User: A threonine in one of the target's strands pairs its backbone with my nanobody's CDR3 loop. The target is a thioesterase domain-containing protein.

Target sequence: MSVPGNLVSTITAPLRWGDMDAYGHANNTVYFRFFEEARIVWLADINIGMDGPTGPIIIKTSATFLKELKHPANLVITTFADKAGNTSLDTYHEIKDADSGQLYAEGYAKLVWFDHNTRSSCPLPDALRALATHA

Starting nanobody: QGQLVESGGGLVQPGGSLRLSCADAGSEFYLYKVGWYRQAPGKERELVARIGVSGYTNYADFVKGRFTISRDNAKSTLYLQMNSLKPEDTAMYYCAKSLPTGLGGTKYYWGQGTRVTVSA

Structure prediction before any mutation:
């Protein structure tokens, strides 16, 4: 199975023992933290900081949980960008096992670029638009 | 995963050109940031150029305008076109692929290096 869009980032991260809930598997909320970290690392790598007057907000997010994560595991999280509008961008994620390649989950977030001073949406940075519209 | 092999180094006159190649015999080359680093005798290894998963490039200040990094994911190969070479560019050139970690660090996998000598 594959997600839409152009691959824009890869990170690796360990599943931590404390990420598991009482059933011995990663709680569903933990997956969204991996997606978030992947997006932040990606944006930093292309010089888009979170401390300026504009930045992304998430207006929708979802995940498909395909296989339970259980400690210990080393993960590879990939991020894909798609469908750049004037102010918005779709992002997709995969979480895979770094050793076996087992797909654990797929993620989605719709980002909107937001001007914190005007409290309204604003145009995407040009760097993001180019990544999401070029096949 | 650590199966990077550089080629294309050699002896060249000042002002000349070389094209370095780095082949990744491992799988999933397209998932990594890849770059060229160099080390002259008595100096620390330093970044020359890097190209990310999305194609975003970063060049060291000393090579801007003279070198061009590129990647061909279908061939699992990284390139460095080196023009207007200077004696100061003499060094061992290393290919590396890397993954950022969720813990704020980066994993690196290095090739063996290829020697570039620029002499009159």
């Amino acid at each position: 199975m594959s997600v839409p869009g152009n691959l824009v980032s890869t990170i690796t991260a360990p599943l931590r023992w404390g990420d598991m809930d009482a059933y011995g598997h990663a709680n569903n909320t933990v997956y969204f933290r991996f997606f978030e970290e992947a997006r932040i690392v990606w944006l930093a790598d292309i010089n888009i900081g979170m401390d300026g007057p504009t930045g992304p907000i998430i207006i929708k997010t979802s995940a498909t949980f395909l296989k339970e994560l259980k400690h210990p595991a080393n993960l590879v999280i990939t991020t894909f960008a798609d469908k750049a509008g004037n102010t918005s961008l779709d992002t997709y994620h995969e979480i895979k096992d770094a050793d076996s390649g087992q797909l654990y989950a797929e993620g989605y977030a719709k980002l909107v670029w937001f001007d914190h001073n005007t409290r309204s949406s604003c145009p995407l940075p040009d760097a993001l638009r180019a990544l999401a519209t070029h096949a | 995963q650590g199966q990077l092999v550089e080629s294309g180094g050699g002896l060249v006159q000042p002002g000349g050109s070389l094209r370095l190649s780095c082949a990744d015999a491992g799988s999933e080359f397209y998932l990594y940031k890849v770059g060229w680093y160099r080390q002259a005798p008595g100096k620390e290894r330093e970044l020359v150029a890097r190209i990310g998963v999305s194609g975003y490039t970063n060049y060291a200040d000393f090579v801007k305008g003279r070198f061009t990094i590129s990647r061909d994911n279908a061939k699992s190969t990284l390139y460095l076109q080196m023009n207007s070479l200077k004696p100061e560019d003499t060094a061992m050139y290393y290919c590396a692929k890397s993954l950022p970690t969720g813990l704020g660090g980066t994993k690196y996998y290095w090739g063996q290096g290829t020697r570039v000598t620029v002499s009159a």

How does the nanobody sit?

Expert: That threonine is the target's Thr12. CDR1 and CDR2 meet the same strand and also reach the target's Asp45, Ile46 and Asn47. Numbering is sequential along each chain, with no antibody scheme. All structures and binding effects here are computed, not measured.

User: The binder's Leu31 touches target Thr10, Val53 rests on target Leu7, Val8 and Ser9, and Gly102 pairs with Thr12. What do L31V, V53I and G102R do to binding?

Expert: Predicted binding becomes far weaker, so the starting design remains the incumbent, our best so far. No reliable pose emerges, leaving the cause open.

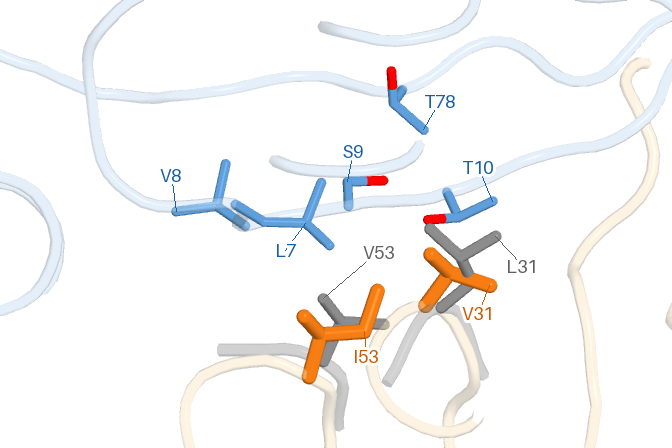
V53I and L31V beside target Leu7 to Thr10, with old side chains gray, new ones orange and target residues blue. Only one of the repeated predictions is pictured each time, with dashes for its possible hydrogen bonds; the description keeps to bonds found in a majority of the models.

User: Are L31I and T101L likely to hurt? The old residues lean on target Thr10 and Thr12, respectively.

Expert: Yes, the predictions say badly. Ile31 keeps its contacts, Leu101 only grazes Thr12, and the binder's Tyr56 gains a hydrogen bond to the backbone of target Ile46. Leucine may fit poorly at 101, though these shifts hardly explain so large a drop.

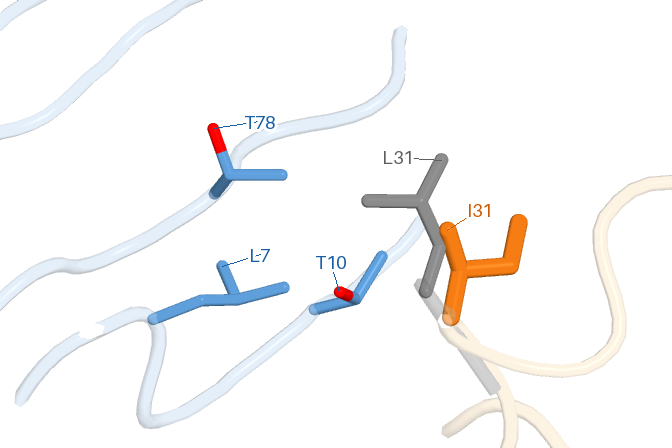
L31I beside target Leu7, Thr10 and Thr78.

User: The binder's Tyr30 lies against target Leu7, while Pro100 covers target Ile11 and Val41 and pairs with Thr12. Y30D with P100M: keep or toss?

Expert: Either; predicted binding is about the same, and the incumbent stays. Asp30 scarcely reaches Leu7, while Met100 keeps proline's contacts and adds target Asp45. Gains and losses elsewhere, including Tyr56's lost hydrogen bond to target Asn47, may cancel out.

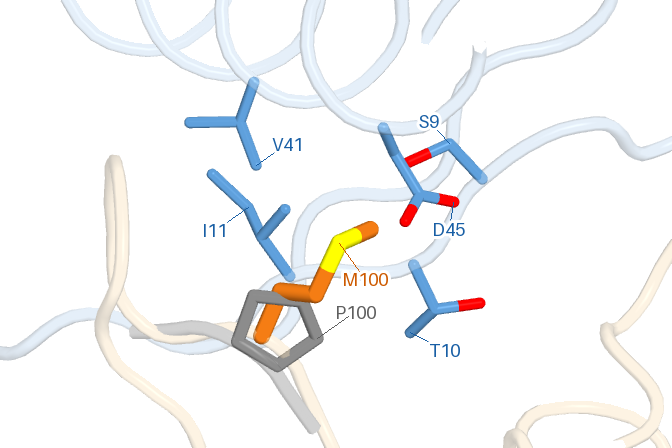
P100M beside target Ile11, Val41 and Asp45.

User: What follows from L31F, K33A and G102Y? Leu31 and Gly102 hold the target strand, and Lys33 forms a salt bridge with target Asp45.

Expert: Modelled binding becomes weaker. Phe31 adds target Leu7 and Thr78, and Tyr102 adds target Ala13 and Glu37, but Ala33 loses Asp45 and the binder's Leu103 leaves target Pro14. Those losses may outweigh the added packing, even though the binder's Arg50 now bridges to Asp45.

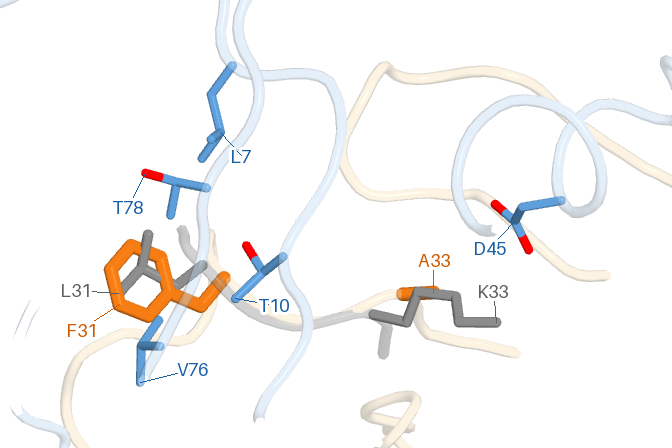
L31F and K33A beside target Leu7, Thr10, Asp45 and Thr78.

User: Would V53N, S54V and G102H harm the interaction? Val53 and Gly102 lie along the target strand, and Ser54 touches target Val8 and Leu131.

Expert: Yes, severe harm is predicted. The variant has no dependable pose, so contacts cannot show which swap is responsible.

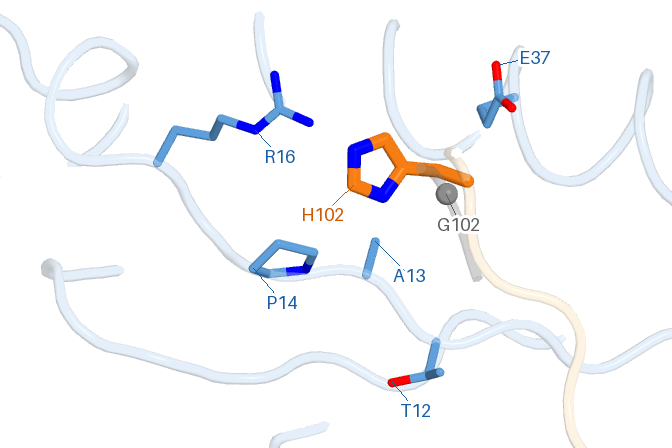
G102H beside target Thr12, Ala13, Pro14 and Glu37.

User: The binder's Tyr56 rests on target Ile46 and hydrogen-bonds to Asn47, while Thr101 touches target Thr12. Keep or toss Y56W with T101Y?

Expert: Toss; computed binding is much worse, and the nanobody cannot be placed with confidence. Both swaps add bulk, so crowding is possible, but that is conjecture.

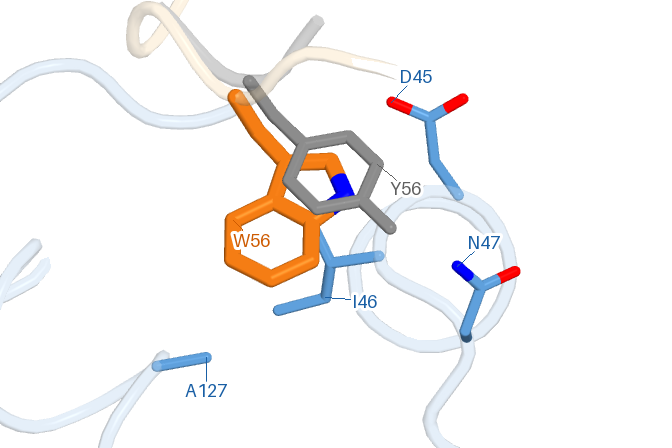
Y56W beside target Asp45, Ile46, Asn47 and Ala127.

User: In CDR3, Leu99 sits on target Thr10 and Thr12, and Leu103 on target Pro14. How do L99I and L103Y affect binding?

Expert: Predicted binding becomes stronger, making this variant the incumbent. Ile99 adds target Ile11. Tyr103 trades Pro14 for target Arg16 and Glu37, with a backbone hydrogen bond to the latter. A beta-branched residue may suit the extended loop, and tyrosine may suit those charged neighbours, but neither swap is tested alone.

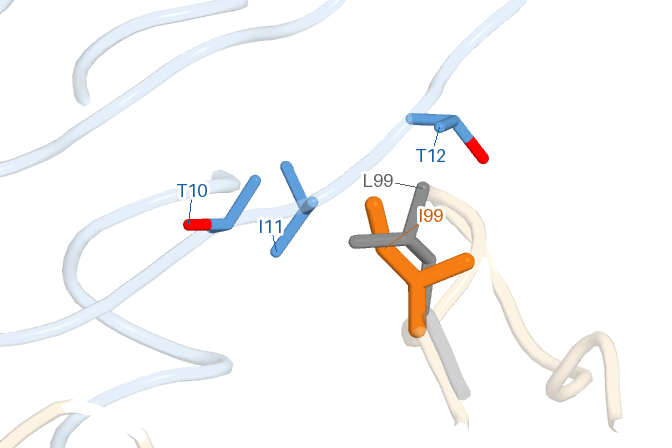
L99I beside target Thr10, Ile11 and Thr12.

User: Now Ile99 spans target Thr10 to Thr12, Thr101 only brushes Thr12, and Gly102 pairs with its backbone. Are I99V, T101V and G102L likely to hurt?

Expert: No, they are predicted to help, and all three join the incumbent. Val99 keeps the same contacts, and Val101 skims target Thr12 and Pro14. Leu102 retains the pairing while reaching target Ala13, Phe34 and Glu37. The binder's Pro100 gains a backbone hydrogen bond to Thr12, though Tyr103 lets go of Glu37. Leucine plausibly covers a partly nonpolar patch that glycine leaves bare, but the credit belongs to the set.

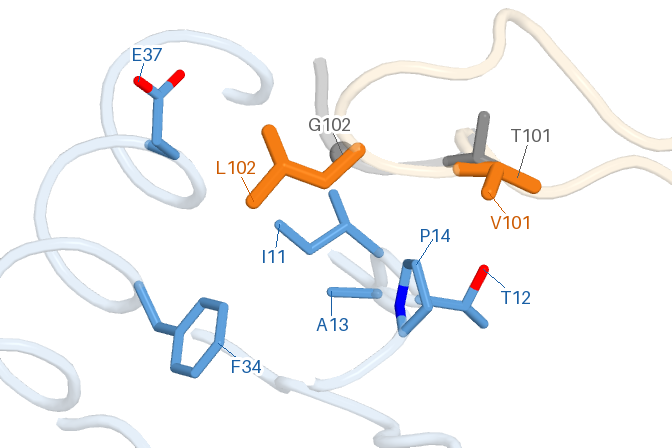
G102L and T101V beside target Thr12, Ala13, Pro14, Phe34 and Glu37.

User: With Leu102 on that patch and Leu31 making a backbone hydrogen bond to target Thr10, is L31M plus L102K a keep or a toss?

Expert: A toss; modelled binding worsens sharply. Met31 keeps the bond, but Lys102 ends up against target Asn74, forming a salt bridge with the target's Asp99. The Thr12 pairing is gone, suggesting that the patch accommodates lysine poorly despite nearby Glu37.

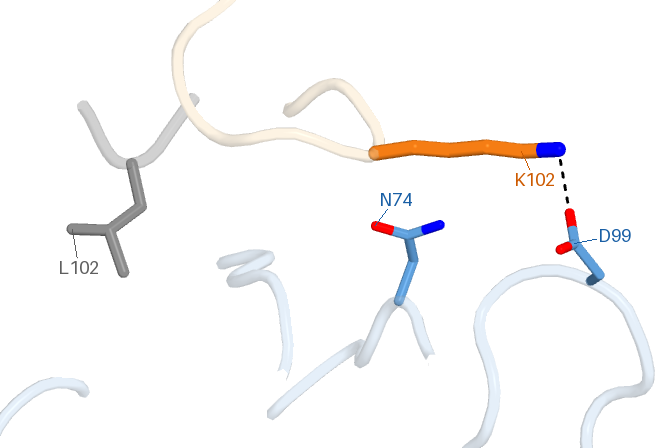
L102K beside target Asn74 and Asp99, with the old binder laid onto the new pose.

User: The binder's Lys33 bridges to target Asp45, while Tyr108 has no lasting target contact. What is the consequence of K33P and Y108T?

Expert: Expected binding becomes much weaker, with no trustworthy pose. Proline cannot form the salt bridge, and either swap might disturb the nanobody's own structure.

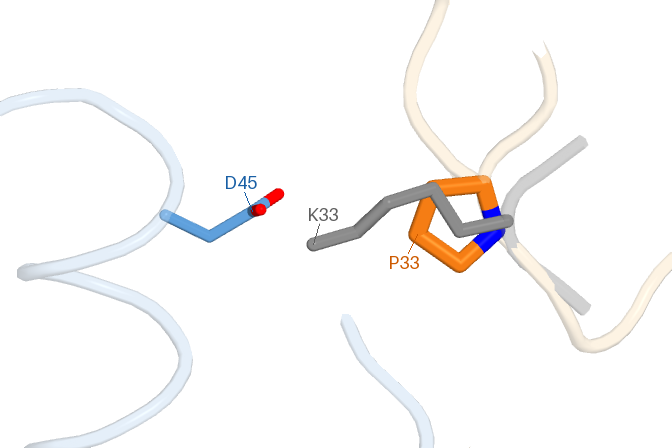
K33P beside target Asp45.

User: Could S54T and V101L hurt? Ser54 meets target Val8 and Leu131, and Val101 lightly touches target Thr12 and Pro14.

Expert: Yes, a large loss is predicted. Thr54 keeps its partners and Leu101 settles on Thr12, but the binder's Val53 loses target Leu7 and Ser9, and Tyr56 loses target Ile46. The extra bulk may shift CDR2. Both variants carrying Leu101 fare badly, though each has another swap.

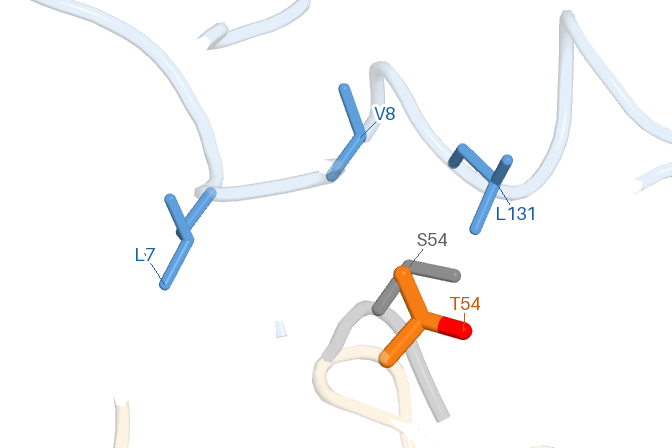
S54T beside target Leu7, Val8 and Leu131.

User: Leu31 still bonds to target Thr10, and Ser54 touches target Val8 and Leu131. L31Y with S54F: keep or toss?

Expert: Toss; predicted binding worsens. Both positions keep their contacts, while Tyr31 adds packing against target Thr10, Val76 and Thr78, and Phe54 reaches target Asn6. These contacts don't explain the decline, and touching more of the target evidently need not mean a better fit.

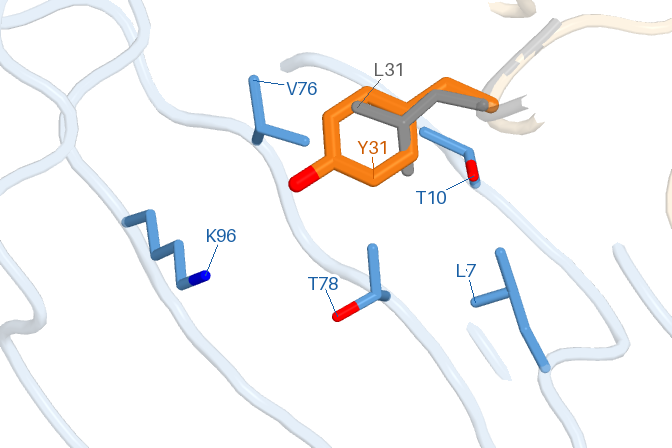
L31Y beside target Thr10, Val76 and Thr78.

User: What happens with L31N, V53N and L102M? The old residues contact, respectively, the target's Thr10, its Leu7 to Ser9 stretch, and Thr12 with the Phe34 patch.

Expert: Computed binding becomes weaker. Asn31 hydrogen-bonds to Thr10, Asn53 and Met102 keep the old partners, and the binder's Tyr103 picks up target Pro14. The contacts reveal little, but burying polar asparagines in place of nonpolar side chains may carry a cost.

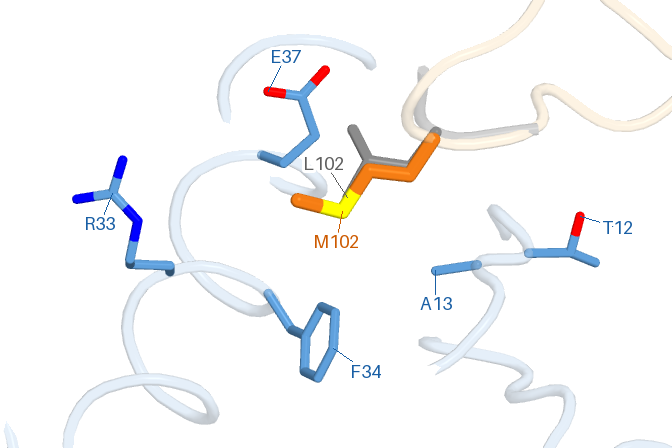
L102M beside target Thr12, Ala13, Phe34 and Glu37.

User: Are Y30P, S54F and Y56F likely to do damage? Tyr30 touches target Leu7, Ser54 target Val8 and Leu131, and Tyr56 target Ile46 and Asn47.

Expert: Yes, predicted binding falls steeply. Pro30 nearly loses Leu7, Phe54 adds target Asn6, and Phe56 stays on Ile46 but lacks the hydroxyl to bond with Asn47. That bond and most of the Leu7 contact also disappear in the neutral Y30D and P100M variant, so proline's rigidity or bulk at 54 may matter more.

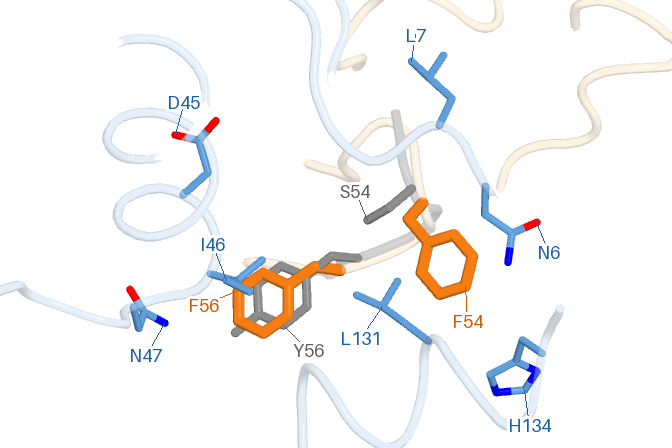
S54F and Y56F beside target Asn6, Ile46, Asn47 and Leu131.

User: The binder's Lys33 bridges to target Asp45, and Pro100 covers target Ile11 and Val41 while bonding to Thr12. Keep or toss K33R with P100T?

Expert: Keep; predicted binding improves, and this variant becomes the incumbent. Arg33 retains the salt bridge and also lies against Asp45, while Thr100 preserves proline's contacts. The binder's Asn58 gains a hydrogen bond to target Asn47, and Tyr103 adds target Pro14. Arginine's reach and threonine's preference for extended backbones could both contribute.

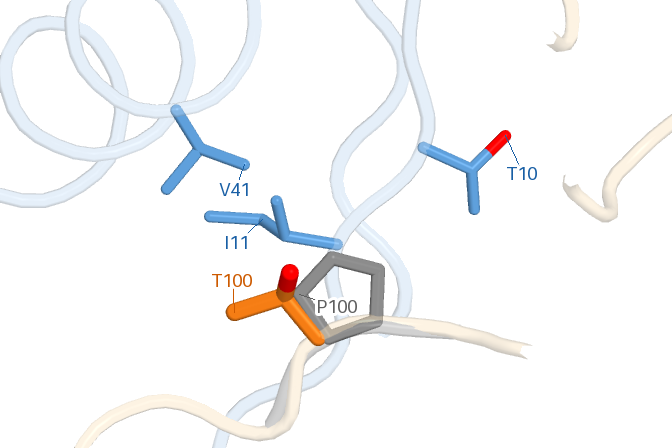
P100T beside target Thr10, Ile11 and Val41.

User: Which design is best overall?

Expert: This incumbent, carrying K33R, L99V, P100T, T101V, G102L and L103Y. Its predicted binding is far better than the starting design's, and its interface is modelled with confidence.

Final nanobody: QGQLVESGGGLVQPGGSLRLSCADAGSEFYLYRVGWYRQAPGKERELVARIGVSGYTNYADFVKGRFTISRDNAKSTLYLQMNSLKPEDTAMYYCAKSVTVLYGGTKYYWGQGTRVTVSA

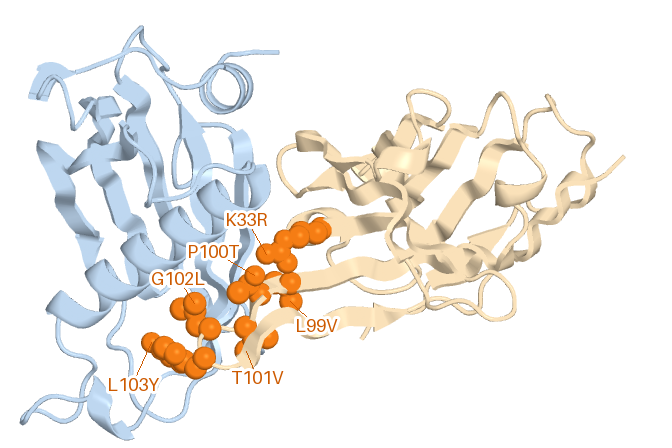
The whole final complex, with the target pale blue, the binder pale orange and side chains that differ from the start as orange spheres.

User: What does this target want from a binder?

Expert: Every variant combines swaps, so preferences at single positions are inferences. The predictions favor a CDR3 whose backbone pairs with target Thr12 through positions 100 and 102. They favor compact beta-branched side chains at 99 to 101, leucine at 102 against target Ala13, Phe34 and Glu37, and tyrosine at 103 beside target Pro14 and Arg16.

Elsewhere they favor a positive charge at 33 facing target Asp45, nonpolar Leu31 and Val53 along the target strand, a small serine at 54, and Tyr56 and Asn58 bonding to target Asn47. They disfavor variants with large side chains at 54 or 101, basic or aromatic residues at 102, proline at 30, a replacement for Leu31, or no charge at 33.